# A Four-Helix Minibinder on a HigA-Family Antidote Protein

## The target and the starting design

The target is an addiction module antidote protein of the HigA family, from Bacteria; the sequence shown may be one domain of it. HigA proteins are the antitoxin half of bacterial toxin–antitoxin pairs. The binder is a minibinder of 89 residues.

Target sequence: MPMKNSPHPGGFVLRQCIQPLGLTITDAAAALGVTRTTLSELVNEKRGVSPEMAVRLSKVFGGSAETWLVQQAHYDLAQVQADRIKLKRLVLTERQGD

Starting design: SYIEFRRALRRAQFEFFRENPDLSKDELLERGAEVAREFYEEFKAENGGEGFSELAKRFDENPSDFRSFFEAFLDDLPFLVDLYEDEVQ

Predicted structure:
Amino acid sequence: MPMKNSPHPGGFVLRQCIQPLGLTITDAAAALGVTRTTLSELVNEKRGVSPEMAVRLSKVFGGSAETWLVQQAHYDLAQVQADRIKLKRLVLTERQGD
Amino acid sequence: SYIEFRRALRRAQFEFFRENPDLSKDELLERGAEVAREFYEEFKAENGGEGFSELAKRFDENPSDFRSFFEAFLDDLPFLVDLYEDEVQ
């Protein structure tokens, strides 16, 4: 069953890139060239993956920067409850009563 | 390096998952944890051990960690496939 909550890329970094290697947040932040606070906010999902962060993640942990960034967009879209936004498709037809 | 170790472990996990499409989640977790443990022991033995002895000690003292890591692998699999698609082939 599809989930509306795709994993946040920050949580993914913790589960797949940091924890399996036994890295501390401090060590991983140094490898990424960011502050510990910045990485802590990312892995606690308080901060999203920016284009710059996507490049840093790509260089250190692999994968393309585009894929890291697109995952953030997937997560952001999954937080939106599309069914609660009630709008109509704009319709520009003039052929009523043909 | 441990980046190379992690990449090699991911390849082993992808291969195990690809070769076993019909297993239930519980069967995947049990067998995947064993595959990861066996891979880790072989990698440690082949690489001389000093840089890996603390990781090996962690897993020897906490064997459930292999299961937890594989569970995370399964939960993150769609993103893992997108991110590391060249390792899936």

Structures and rankings alike in what follows were computed by models; none of them was measured at the bench.

In its modelled pose, the starting design met the target mainly through its fourth helix, with help from helices 1 and 3. Along helix 4, Phe79 and Leu83 lay against a largely nonpolar patch that included the target's Phe12, Thr67 and Trp68, and Phe79 also reached the target's Pro9 and Gln71. Leu80 covered the target's Phe12 and Gln16. Beside it, Asp76 formed a salt bridge with the target's Arg15 and a hydrogen bond with its Gln16. Phe69 rested on the target's Pro20, and the backbone of Ala72 hydrogen-bonded to Gln16. Tyr84 sat at the far end, against Gly62 and bonded to the backbone of Phe61.

From helix 1, Tyr2 covered the target's Leu21, while Arg6 lay on Pro20 and hydrogen-bonded to both the side chain and the backbone of Gln16. Arg58, in helix 3, bonded to the backbone of the target's Gln19. This design was the first reference.

## The contact face of helix 4

The first mutant carried three mutations in helix 4: Asp76 to Gln, Phe79 to Tyr and Leu83 to Thr. They replaced the partner of the target's Arg15 and two of the side chains lying against Phe12, Thr67 and Trp68. The mutant ranked far worse, and the reference stayed as it was. The model could not place it reliably, so no new contacts can be described. All three mutations exchanged charge or greasy surface for neutral polar groups, which may have weakened the predicted interface, but their separate effects cannot be told apart.

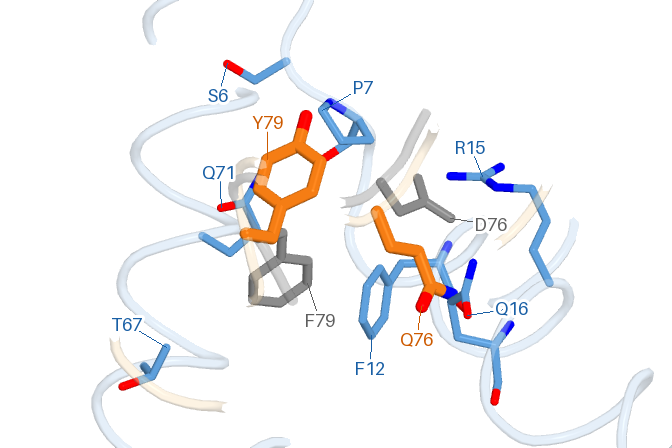
Asp76 to Gln and Phe79 to Tyr, with the mutant laid onto the reference's pose: old side chains in gray, new ones in orange, and the target's Ser6, Pro7, Phe12, Arg15, Gln16, Thr67 and Gln71 in blue. These views use one predicted model apiece and draw its polar contacts as dashes; the text goes by what most predictions agree on, which may be fewer bonds.

The next mutant had one mutation, Phe69 to Ser. Phe69 lay against the target's Pro20. The change was predicted to be harmful: the mutant ranked worse, and Phe69 was kept. Its pose was too uncertain to show what Ser69 touched. A likely reason is that serine is too small and polar to replace the nonpolar surface that phenylalanine offered to proline.

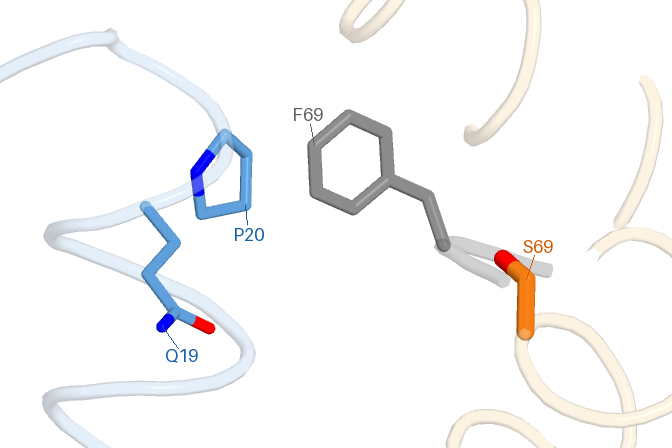
Phe69 to Ser, beside the target's Gln19 and Pro20.

Phe73 to Tyr came next. In the reference, Phe73 only grazed the target's Gln16. This mutation was predicted to be harmless, ranking level with the reference, and it was not carried forward. Tyr73 lay more fully against Gln16, but the whole pose shifted. Arg6, Arg7 and Arg10 gained hydrogen bonds to the backbone of the target's Arg15, Pro20 and Gln16 respectively. In exchange, Tyr2 left Leu21, Ala72 lost its backbone bond to Gln16, and Leu83 moved off Gly63. Gains and losses may roughly have cancelled.

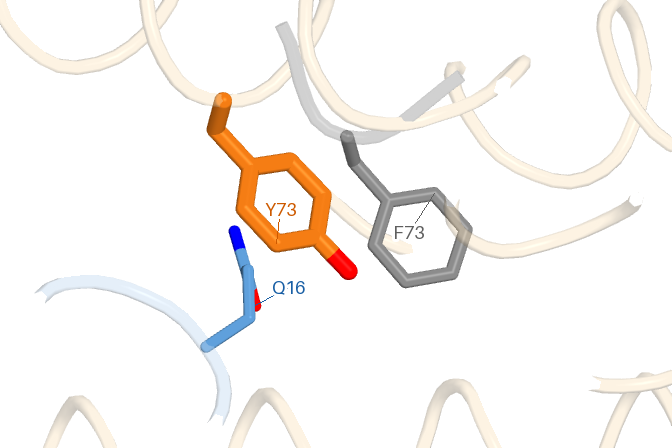
Phe73 to Tyr, with the old binder laid onto the new pose, beside the target's Gln16.

Another mutant changed Asp76 to Asn. Asp76 touched the target's Phe12 and Gln16, hydrogen-bonded to Gln16 and formed the salt bridge with Arg15. The mutant ranked far worse, so aspartate remained. No dependable pose was available to show the new contacts. Asparagine is close to aspartate in size but has no negative charge, so the loss of the charge pairing with Arg15 is the probable cause.

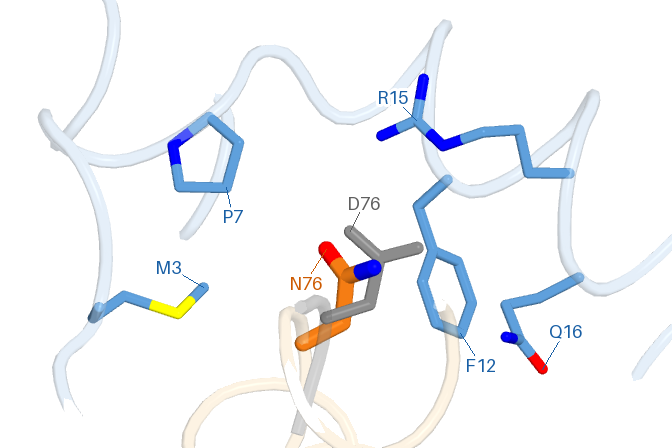
Asp76 to Asn, beside the target's Met3, Pro7, Phe12, Arg15 and Gln16.

## Helices 1 and 4 together

The following mutant combined Tyr2 to Leu, Gly51 to Ala and Phe79 to Met. Tyr2 covered the target's Leu21; Gly51, in a loop, had no steady contact with the target; Phe79 touched Pro9, Phe12, Thr67, Trp68 and Gln71. Together the three were predicted to be helpful. The mutant ranked better and became the new reference, carrying all three mutations.

Leu2 made only light contact with Leu21, and Ala51 still met nothing. Met79 gave up Thr67 and Trp68 but kept Pro9, Phe12 and Gln71 and added the target's Pro7. Elsewhere, Leu55 now covered Leu21, Asp82 hydrogen-bonded to Gln71, and Tyr84 reached Phe12, while Leu83 lost Gly63. Methionine is nonpolar and flexible, which may suit this patch, but the improvement belongs to the trio and cannot be assigned to any one member.

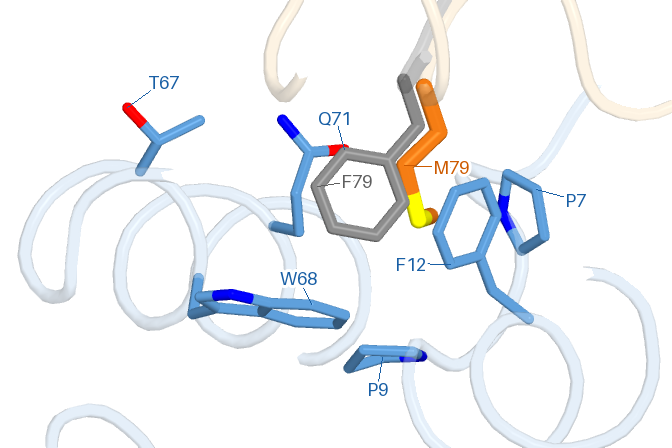
Phe79 to Met, beside the target's Pro7, Pro9, Phe12, Thr67, Trp68 and Gln71.

The next mutant put Tyr back in place of Leu2 and added Phe69 to Asp and Glu87 to Lys. In the reference, Leu2 lightly met the target's Leu21, Phe69 lay on Pro20, and Glu87 hydrogen-bonded to the backbone of Gly63. The mutant ranked worse, and none of its changes was kept. Tyr2 did cover Leu21 again, but Asp69 and Lys87 had no steady contact, and Arg6 lost both of its bonds to Gln16. Placing a charge where phenylalanine had met proline probably contributed, though the mutant does not isolate it.

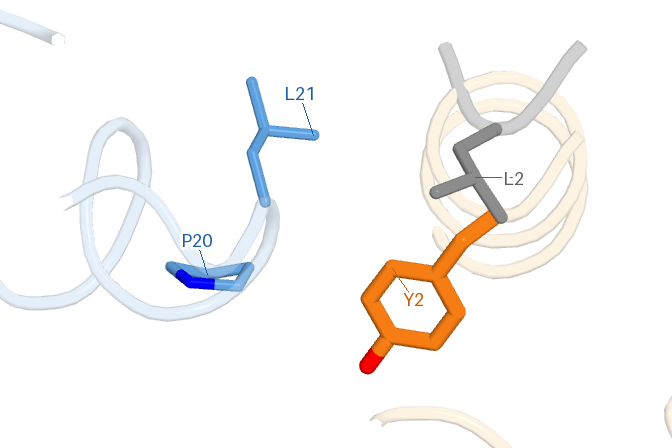
Leu2 to Tyr, with the old binder laid onto the new pose, beside the target's Pro20 and Leu21.

Three further mutations were then combined: Leu2 to Pro, Arg58 to Gly and Asp76 to Glu. Leu2 touched the target's Leu21 lightly, Arg58 did the same with Gln19 and Gly22, and Asp76 held Arg15 and Gln16 while lying against Phe12. The mutant ranked far worse and was set aside. With no trustworthy pose, its new contacts are unknown. Glutamate keeps the negative charge but is longer than aspartate, so it may fit poorly here; proline or glycine in a helix could equally be to blame.

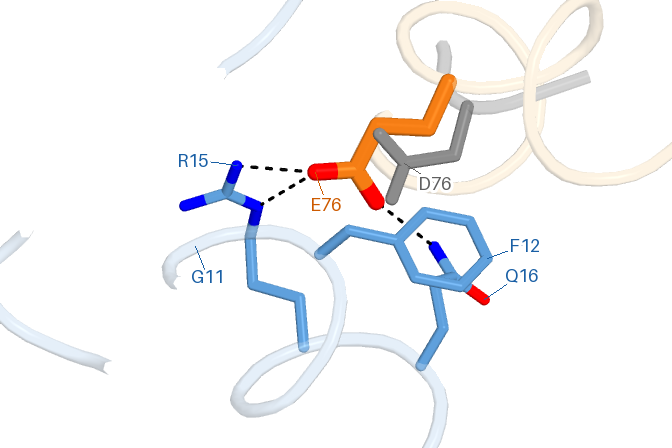
Asp76 to Glu, beside the target's Gly11, Phe12, Arg15 and Gln16.

## From Leu21 to Arg15

In helix 3, Leu55 to Val was tried alone. Leu55 lay against the target's Leu21. The mutation was predicted to be harmless: the mutant ranked about even with the reference, which kept leucine. Val55 made only slight contact with Pro20, Leu21 and Gly22, as might be expected of a shorter side chain. Phe5 in helix 1 moved onto Leu21, perhaps making up the difference.

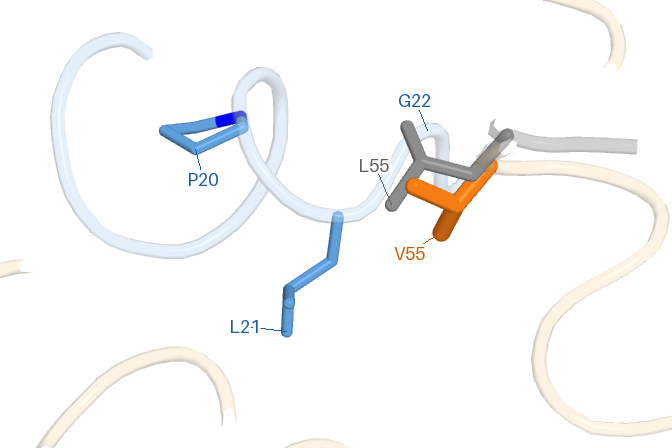
Leu55 to Val, beside the target's Pro20, Leu21 and Gly22.

Leu80 to Ile altered a helix 4 residue lying against the target's Phe12 and Gln16. The two versions were ranked as near equals, and leucine stayed in the reference. Ile80 touched the same two target residues. Leucine and isoleucine are alike in size and greasiness, which fits the lack of change.

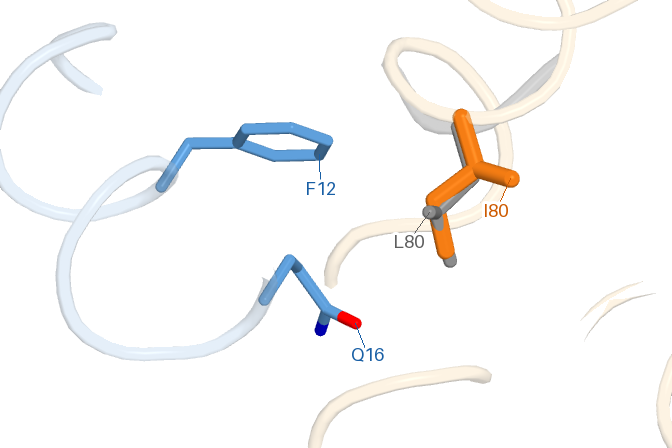
Leu80 to Ile, beside the target's Phe12 and Gln16.

On helix 1, Arg6 to Glu replaced a side chain that hydrogen-bonded to the side chain and backbone of the target's Gln16 and lay over Pro20 and Leu21. The mutant ranked worse, and arginine was retained. Glu6 still covered Leu21 but lost Pro20 and both bonds to Gln16. Arg10 picked up a bond to the backbone of Gln16, Glu54 met Gly22, and Leu55 shifted from Leu21 to Pro20. These gains apparently did not make up for the bonds lost with the shorter, oppositely charged side chain.

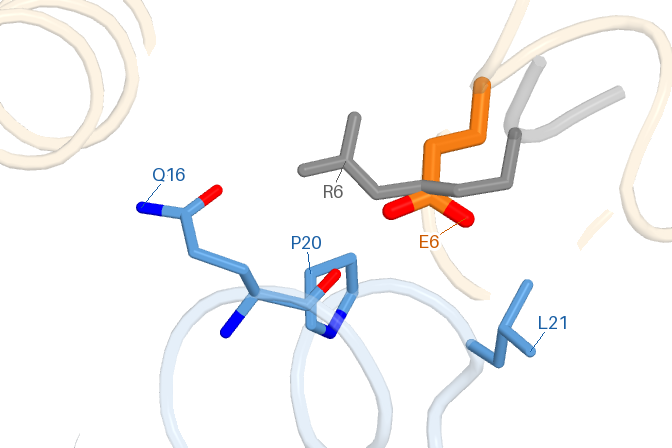
Arg6 to Glu, beside the target's Gln16, Pro20 and Leu21.

Asp76 was changed once more, this time to Ser by itself. Aspartate still held its salt bridge to the target's Arg15, its hydrogen bond to Gln16 and its contact with Phe12. The swap was predicted to be harmful; the mutant ranked worse, and Asp76 stayed. Ser76 remained against Phe12 and Gln16 but had neither the salt bridge nor the hydrogen bond. Ala72 moved onto Arg15 and Pro78 onto Met3, without rescuing the ranking. As with asparagine, the missing negative charge is the likeliest explanation.

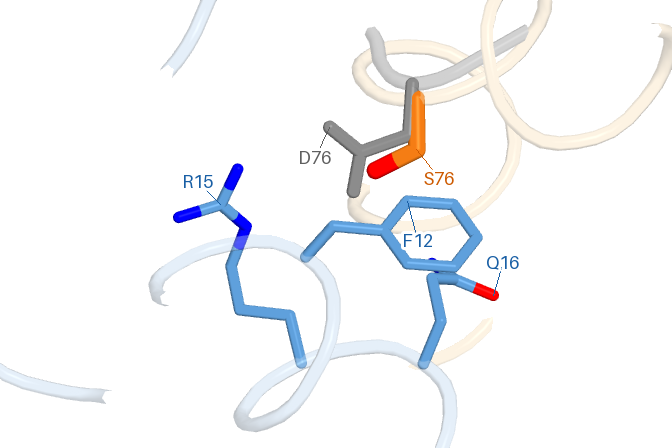
Asp76 to Ser, beside the target's Phe12, Arg15 and Gln16.

## Helix 3 and its neighbors on helix 4

Phe59 to Ile changed a helix 3 residue that only brushed the target's Pro20. The mutant ranked better and became the reference, with Ile59 added to Leu2, Ala51 and Met79. Ile59 had no steady contact with the target at all. The contacts therefore do not explain the gain; an effect within the binder itself is possible but not shown.

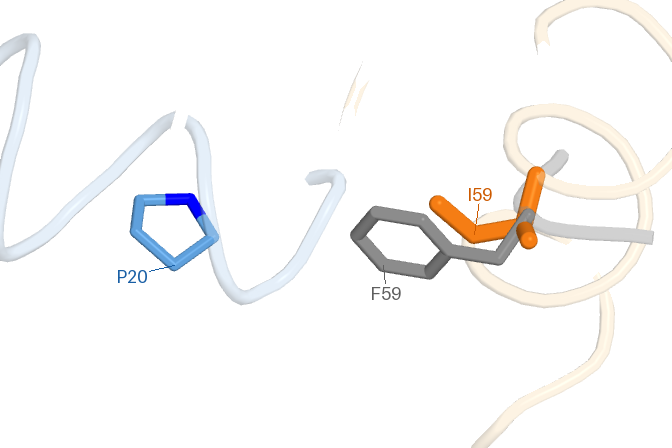
Phe59 to Ile, beside the target's Pro20.

A triple mutant followed, with Leu55 to Tyr, Asp76 to Pro and Leu80 to Arg. Leu55 covered the target's Leu21, Asp76 made its usual contacts with Phe12, Arg15 and Gln16, and Leu80 lay against Phe12 and Gln16. It ranked far worse, leaving the reference unchanged. No reliable pose emerged. Removing the charge at 76 and placing one at 80, against nonpolar Phe12, are both plausible causes, and proline can also disturb a helix; the mutant does not separate them.

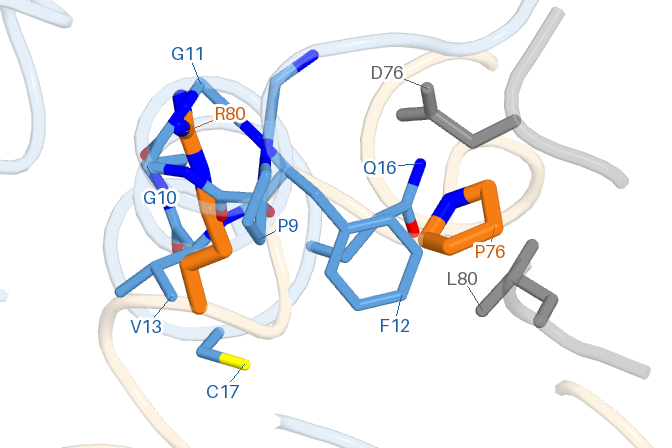
Asp76 to Pro and Leu80 to Arg, with the mutant laid onto the reference's pose, beside the target's His8, Pro9, Gly10, Gly11, Phe12, Val13, Leu14, Gln16 and Cys17.

With Leu83 to Val, the residue in question lay against the target's Phe12, Thr67 and Trp68. The mutation was predicted to be harmless, with no real shift in rank, and leucine was kept. Val83 held all three contacts and added Gln71. Another nonpolar side chain, slightly smaller, seems to serve equally well.

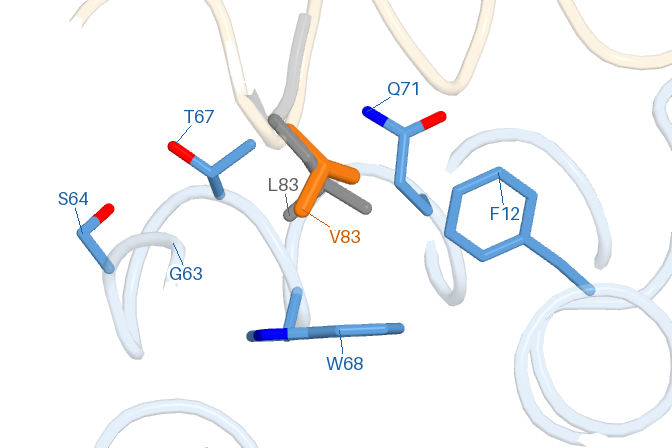
Leu83 to Val, beside the target's Phe12, Gly63, Ser64, Thr67, Trp68 and Gln71.

Ala72 to Ser changed a residue that lay against the target's Arg15 and hydrogen-bonded to Gln16 through its backbone. The mutant ranked better, so Ser72 entered the reference. The backbone bond remained, and the serine side chain added a second hydrogen bond to Gln16, while the contact with Arg15 was lost. The added polar group, small enough to fit beside polar Gln16, probably accounts for the predicted gain.

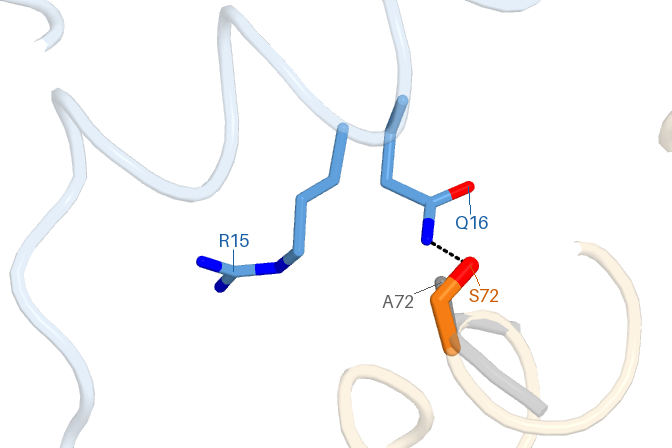
Ala72 to Ser, beside the target's Arg15 and Gln16.

## Helix 1 over Gln16, Pro20 and Leu21

One more mutant combined Arg6 to Leu, Leu9 to Gln and Leu55 to Val. Arg6 bonded to the target's Gln16 and covered Pro20 and Leu21; Leu9 had no steady contact; Leu55 lay against Pro20, Leu21 and Gly22. The mutant ranked worse, and the reference stood. Leu6 still covered Pro20 and Leu21 but could not hydrogen-bond to Gln16. Gln9 met nothing, and Val55 only skimmed Leu21. Arg10 gained a bond to the backbone of Gln16, while Tyr40 lost one to the backbone of Pro20. The loss of arginine's polar contacts is a reasonable suspect, since Leu55 to Val had been harmless alone in an earlier reference, but Leu9 to Gln was never tested separately.

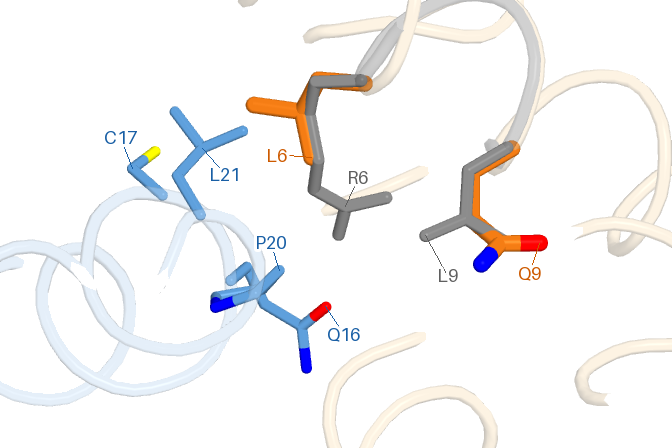
Arg6 to Leu and Leu9 to Gln, beside the target's Gln16, Cys17, Pro20 and Leu21.

## The assembled interface

The overall best was the mutant that introduced Ser72. It differs from the starting design by Tyr2 to Leu, Gly51 to Ala, Phe59 to Ile, Ala72 to Ser and Phe79 to Met, and it ranked far better than that design, with a confidently predicted interface.

Final design: SLIEFRRALRRAQFEFFRENPDLSKDELLERGAEVAREFYEEFKAENGGEAFSELAKRIDENPSDFRSFFESFLDDLPMLVDLYEDEVQ

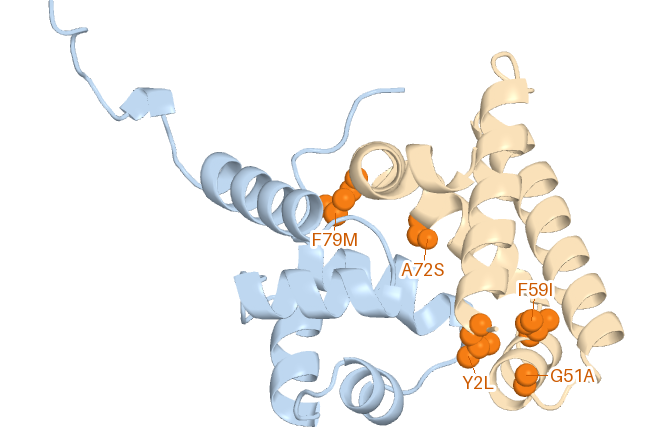
The whole final complex, target in pale blue and binder in pale orange, with the side chains that differ from the starting design as orange spheres.

## What this target wants from a binder

The predictions favor a helix that sets a negative charge against the target's Arg15 and Gln16 and nonpolar side chains on either side of it. Position 76 is the most demanding. Asparagine and serine each ranked below aspartate when tested alone, and glutamine, glutamate and proline appeared only in mutants that ranked far worse. Because the glutamate mutant carried other changes, it remains a suspicion, not a finding, that the shorter acid is required.

Near the target's Gln16, the models favor serine at 72 and arginine at 6. Glutamate at 6 was predicted to be harmful by itself, and leucine there came in a combination that ranked worse. Against Pro20, position 69 calls for a large nonpolar side chain: serine alone ranked worse, as did a combination containing aspartate.

Around Phe12, Thr67 and Trp68, positions 80 and 83 need greasy side chains but tolerate a change of shape, isoleucine at 80 and valine at 83. Arginine at 80 and threonine at 83 are best avoided, though each was seen only alongside other mutations. Methionine at 79 belonged to a helpful trio and tyrosine to a harmful one, so the preference there is provisional. At 55, facing Leu21, leucine and valine looked interchangeable when tested alone.

Position 2 is unresolved, because leucine, tyrosine and proline were tried there only in company. Isoleucine at 59 is favored without a visible reason at the interface, a reminder that contacts do not account for every predicted gain.